The target was a response regulator receiver domain-containing protein from Rikenellaceae: MKILVVEDDEVTLKALEYRLRLSGYDISIASDGEVATKLIKGETFDLIVSDILMPHANGMELLNLVRREMKLSTPFIVMSFLGQPGNTRKAMEIGASDYVEKPIDVDELIAKIEKYKR

The starting design was a minibinder of 78 residues: SRSSKSGDDDDAEDEEALELLLQIIFAMMSIMRRLRRRIREDGDEEAAELYKIIKRGYEGVKDLYRRVERRKRRRRRQ

Structure prediction before any mutation:
Amino acid sequence: MKILVVEDDEVTLKALEYRLRLSGYDISIASDGEVATKLIKGETFDLIVSDILMPHANGMELLNLVRREMKLSTPFIVMSFLGQPGNTRKAMEIGASDYVEKPIDVDELIAKIEKYKR
Amino acid sequence: SRSSKSGDDDDAEDEEALELLLQIIFAMMSIMRRLRRRIREDGDEEAAELYKIIKRGYEGVKDLYRRVERRKRRRRRQ
Repeated sequence: MKILVVEDDEVTLKALEYRLRLSGYDISIASDGEVATKLIKGETFDLIVSDILMPHANGMELLNLVRREMKLSTPFIVMSFLGQPGNTRKAMEIGASDYVEKPIDVDELIAKIEKYKR
Repeated sequence: SRSSKSGDDDDAEDEEALELLLQIIFAMMSIMRRLRRRIREDGDEEAAELYKIIKRGYEGVKDLYRRVERRKRRRRRQ
């Protein structure tokens, strides 16, 4: 299962990469939306996990790229703080598949990823 | 090791340290998430205090990771 993880805090991103690879996933990472956009356009992913709020590109733009421009149904999980219900709601309206609350419990994230494993 | 000092030994030590720091970081993330649940669901004041302590340590461990990674990158630029 090939997963793209998008998170602007590079240390948090490395921690997620480390733990998810231990679970047997094939992980690609992006620390900003431009890198993420290039990867999404150049490769096929089975699932995308992305932070909603990033300084140089927000996850809403990535979600819109995947759903509206590329017309892909790739499972897309957003990571958000509970205190941002408007952003989470907007992501679900655009077509996000699911969300996880930050701070990330990696076991919770893995359980949600497994829901979309085919 | 004290018996052998070379750039390769320093690189191996830094790589091992980075892996251990990542294990610590995601464990702290998991602890913070569980504490947030206790705060929200139970109003647990002790969990709120522990969350602040763990979050401060978590930020410190991330800073340490960045320092070790930067030192490792400098060594590889020769």

The site combined a target helix, bearing V11, T12, K14, A15, Y18 and R19, with a nonpolar loop patch at P103 and I104. The target's acidic D9, E101, D105 and E108 bordered these surfaces. The binder's first helix laid L22 and F26 against the target helix, M29 and M32 against the loop, and R33 against E101 and E108. Its second helix covered the target's V11 with K62, Y65 and R66.

All structures and binding changes were computed, not measured in the lab. Each round began from the best design so far, called the baseline, and only substitutions that improved on it were carried forward.

The first round combined L to Y at position 22 with R to K at position 66. The predicted complex was about as tight as the baseline's. Tyrosine covered the same target residues as leucine, K14, A15 and Y18, suggesting room for a ring there. Lysine still touched the target's V11 but lacked arginine's salt bridge to D9.

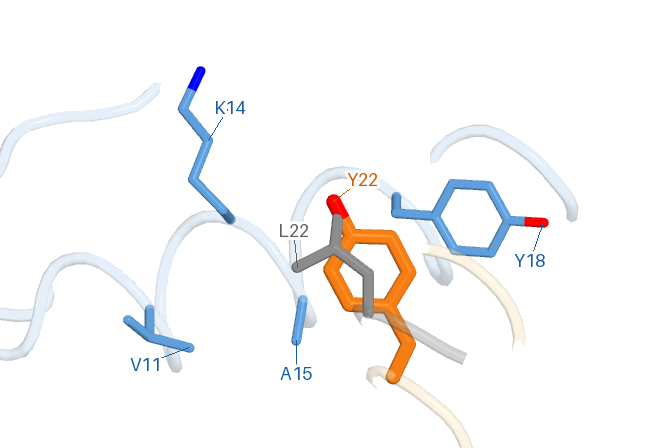
L to Y at position 22, with the old side chain gray, the new one orange, and target residues V11, K14, A15 and Y18 blue. Only one of the repeated predictions is pictured each time, with dashes for its possible hydrogen bonds; some don't hold up in repeat predictions, and the text doesn't count them.

After R to S at position 36 and Y to R at position 58, predicted affinity improved. Position 36 only grazed the target before and after. Position 58 gave up its hydrogen bond to the target's T12, which bonded to the binder's K62 instead. That exchange may have helped, but neither substitution was tested alone. Both entered the baseline.

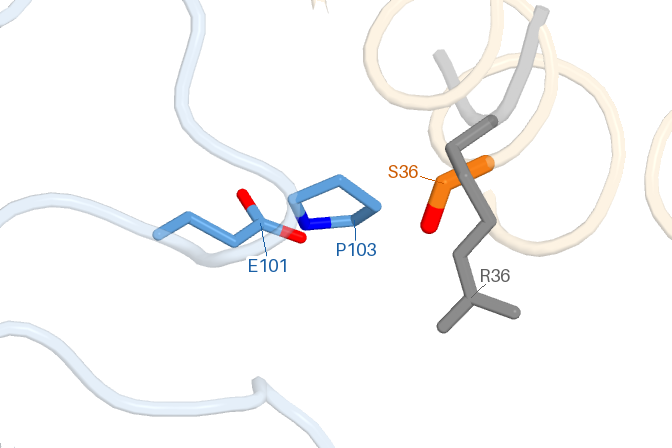
R to S at position 36, near target residues E101 and P103.

The variant with M to A at position 29 was predicted to preserve affinity. Methionine had lain against the target's T12 and I104, whereas alanine met P103. The binder's F26 gained contact with the target's A15 and L16, and R33 with the backbone of E101, perhaps offsetting losses here and elsewhere.

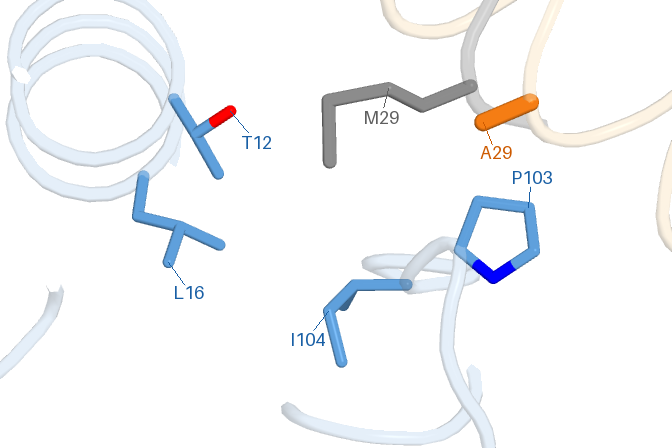
M to A at position 29, with target residues T12, L16, P103 and I104.

With L to K at position 22 and I to L at position 25, the modelled complex was looser. L25 reached the target's V11, but position 22 lost the target's K14, and the binder's Q23 let go of Y18. Placing one lysine near another may have been unfavorable, although the substitutions were not separated.

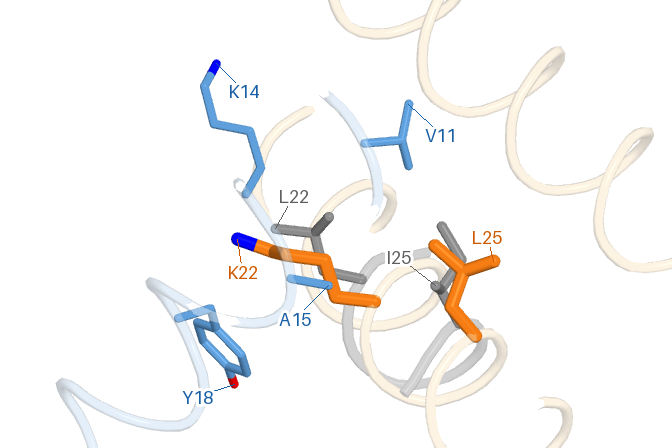
L to K at position 22 and I to L at position 25, with target residues V11, K14, A15 and Y18.

Predicted affinity fell sharply after M to R at position 32. Methionine had rested on the target's P103, and the variant could not be placed reliably on the target. A proline ring offers nonpolar surface and no countercharge, which probably made it a poor partner for arginine.

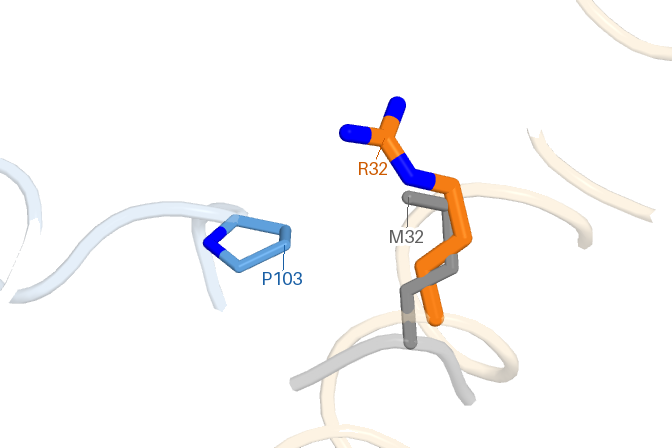
M to R at position 32, beside target residue P103.

The variant carrying E to L at position 19 and Y to L at position 51 was computed to have lower affinity. Position 19 stayed against the target's Y18, but position 51 lost its hold on P103, and the binder's K62 lost its hydrogen bond to T12. Leucine may have been too short to replace tyrosine, though either substitution could have contributed.

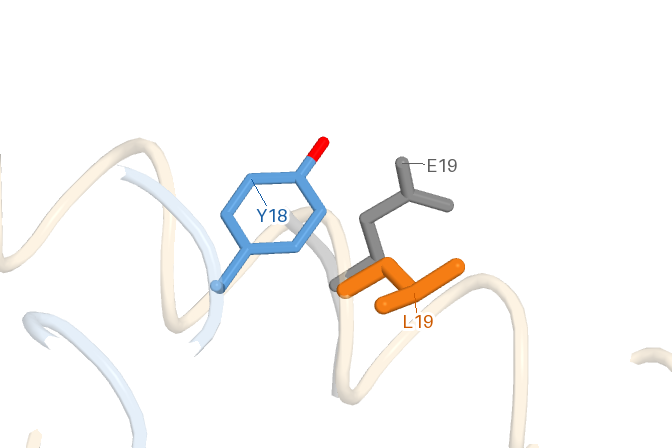
E to L at position 19, beside target residue Y18.

The next round paired L to M at position 22 with R to Y at position 66, and the complex was predicted to be far looser. In the baseline, leucine lay along the target helix and arginine paired with the target's D9. No dependable arrangement emerged for the variant, so its contacts could not explain the loss.

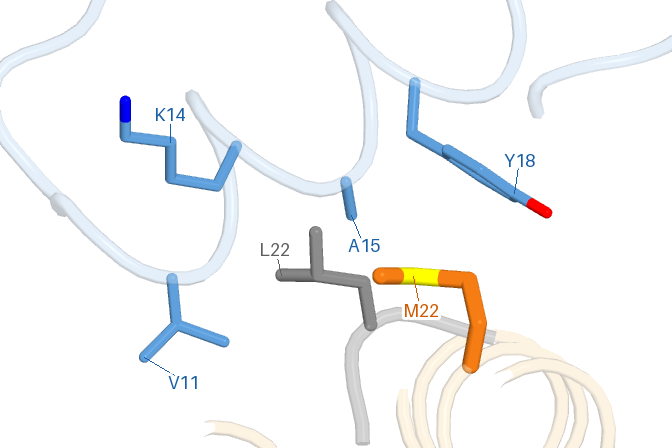
L to M at position 22, with target residues V11, K14, A15 and Y18.

After M to L at position 29, computed affinity was reduced. Leucine only brushed the target's T12 and I104, where methionine had packed, although the binder's R33 gained a hydrogen bond to the backbone of P103. Since alanine had been tolerated, lost packing alone was an unlikely cause. Branched leucine may have fitted poorly where a small or flexible side chain could settle.

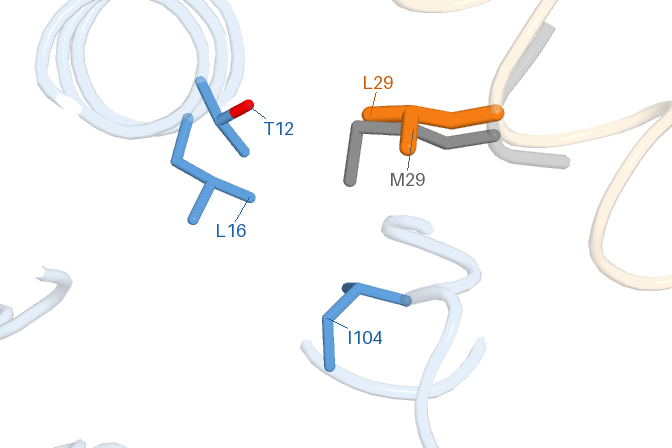
M to L at position 29, with target residues T12, L16 and I104.

The substitution S to K at position 30 was predicted to enhance affinity. Serine had scarcely reached the target loop, whereas lysine lay against the target's D105 and formed a salt bridge with D107. A long, positive side chain suited this acidic edge, apparently outweighing some packing lost by the binder's Q23, M29 and R33. K30 joined the baseline.

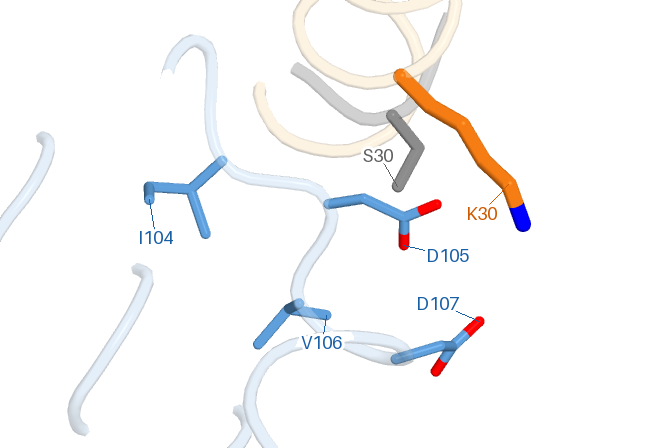
S to K at position 30, with target residues I104, D105, V106 and D107.

With E to R at position 19 and Y to M at position 65, the complex was expected to be much looser. The original residues had touched the target's Y18 and V11, respectively, toward opposite ends of the target helix. Disturbing both ends may have been costly, but the variant's placement was too uncertain to tell.

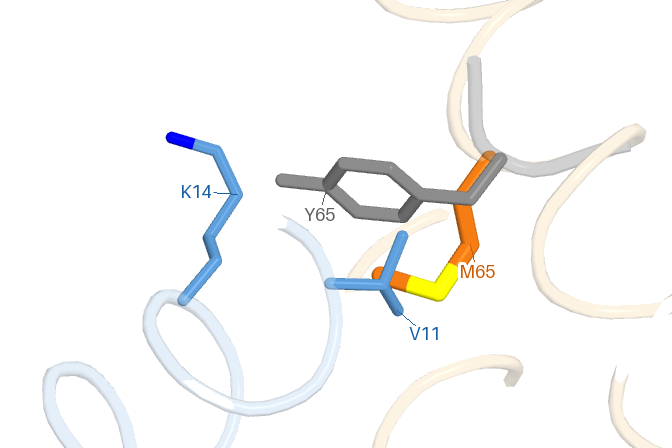
Y to M at position 65, with target residues V11 and K14.

Following M to F at position 29 and K to Y at position 62, predicted affinity dropped steeply. Position 29 shifted from the target's I104 to T12. Tyrosine touched the target's E10, V11 and K14 but could not keep lysine's salt bridge to D9. The binder's R58 took over that bridge, while K30 lost D107, and Y65 and R66 left V11. Together, the two rings may have pushed the binder out of position.

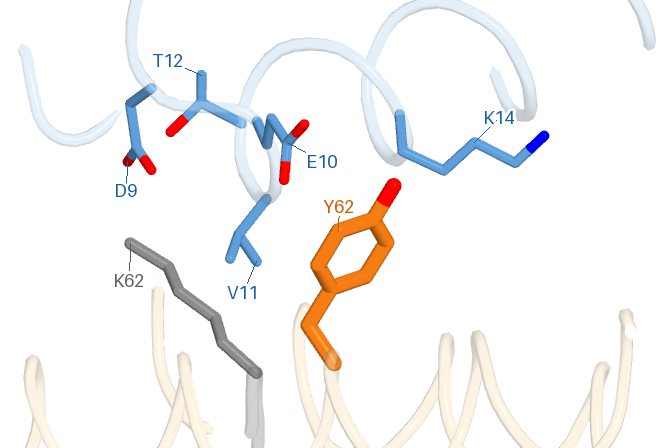
K to Y at position 62, with target residues D9, E10, V11, T12 and K14.

The substitution R to W at position 33 was predicted to lower affinity greatly. Arginine had formed salt bridges with the target's E101 and E108 and a hydrogen bond to the E101 backbone. Tryptophan rested on P103 and D105 and hydrogen-bonded to E108, but these neutral contacts were apparently a poor replacement for charge pairing.

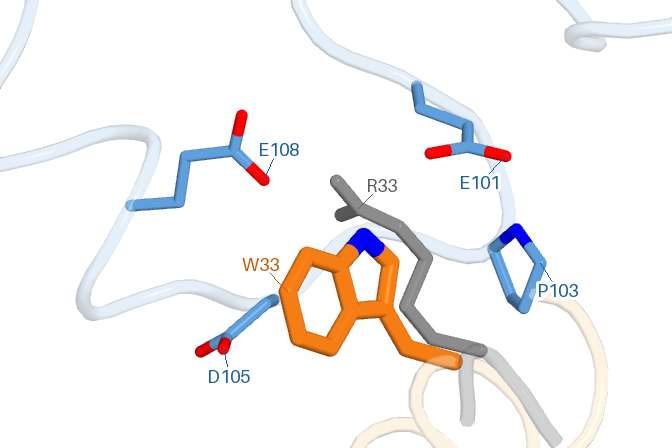
R to W at position 33, with target residues E101, P103, D105 and E108.

With Q to E at position 23 and F to L at position 26, the modelled complex was far tighter. Glutamate packed against the target's Y18 and hydrogen-bonded to it, where the baseline's glutamine had made only glancing contact. Leucine kept the target's A15, R19 and V106 while releasing L16, and the binder's M29 and R33 regained packing. A smaller residue at position 26 may have let the helix seat better, and glutamate is a good acceptor for a tyrosine hydroxyl, but their contributions were not separated. Both were carried forward.

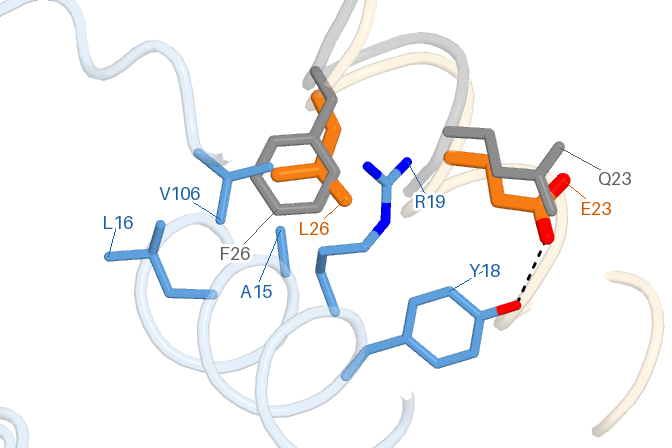
Q to E at position 23 and F to L at position 26, with target residues A15, L16, Y18, R19 and V106.

Computed affinity was essentially unchanged after E to Y at position 41 and R to W at position 58. Position 41 made no lasting contact in either form. Tryptophan skimmed the target's T12, which arginine had not engaged, and the binder's K62 lost its hydrogen bond there, suggesting that this bond was dispensable.

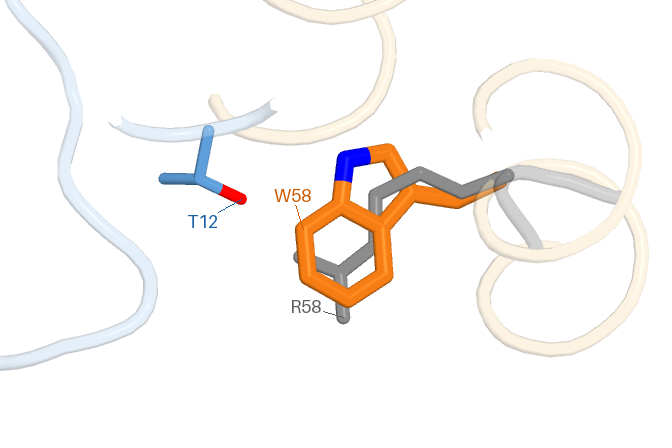
R to W at position 58, near target residue T12.

On its own, E to Y at position 41 was predicted to preserve affinity. Neither side chain engaged the target, which probably explained why trading a charge for a ring mattered so little.

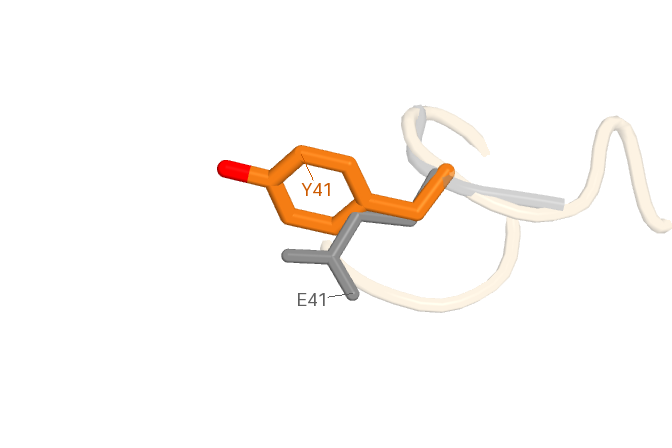
E to Y at position 41, with no target residue near enough to be drawn.

With E to H at position 19 and E to Q at position 46, the predicted complex was about as tight as the baseline's. Histidine leaned on the target's Y18 as glutamate had, and position 46 stayed out of the interface. The contact at position 19 thus seemed not to require a negative charge.

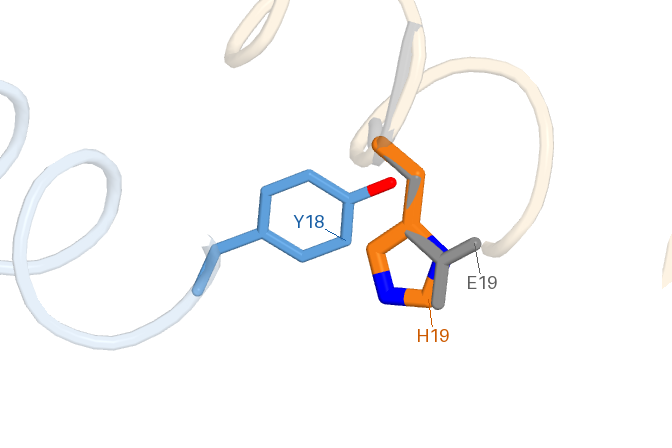
E to H at position 19, beside target residue Y18.

After E to H at position 19 together with E to Y at position 41, expected affinity was again about the same. The contact with the target's Y18 persisted and position 41 added none, so the baseline stood.

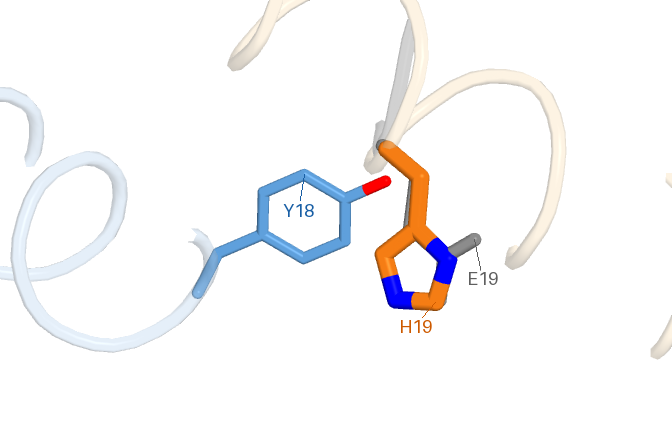
E to H at position 19, shown with target residue Y18.

The best design therefore carried Q to E at position 23, F to L at position 26, S to K at position 30, R to S at position 36 and Y to R at position 58. It was predicted to bind far better than the starting design, with a confidently modelled interface.

Its sequence was: SRSSKSGDDDDAEDEEALELLLEIILAMMKIMRRLSRRIREDGDEEAAELYKIIKRGREGVKDLYRRVERRKRRRRRQ

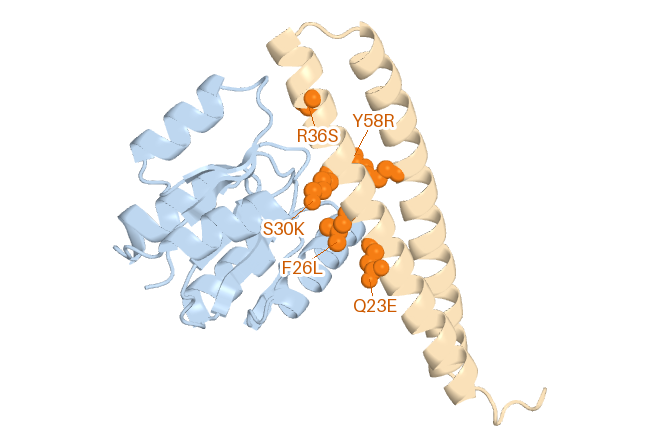
The final complex, with the target pale blue, the binder pale orange, and side chains that differ from the start as orange spheres.

Overall, the predictions favored a binder with a nonpolar center and positive charges facing the target's acidic border. Single substitutions gave the clearest evidence: lysine at position 30 for the target's D107, arginine at position 33 for E101 and E108, and nonpolar methionine at position 32 for P103. Position 29 accepted methionine or alanine. Paired substitutions supported glutamate at position 23 beside the target's Y18 with leucine at position 26 against A15, R19 and V106, and serine at position 36 with arginine at position 58. Less directly, they favored leucine or tyrosine at position 22, tyrosines at positions 51 and 65, and positive residues at positions 62 and 66, near the target's D9 and V11.

The predictions argued against arginine at position 32, tryptophan at position 33 and leucine at position 29, and against placing aromatic rings at positions 29 and 62 together. The substitutions tried at positions 41 and 46, outside the interface, offered no predicted gain.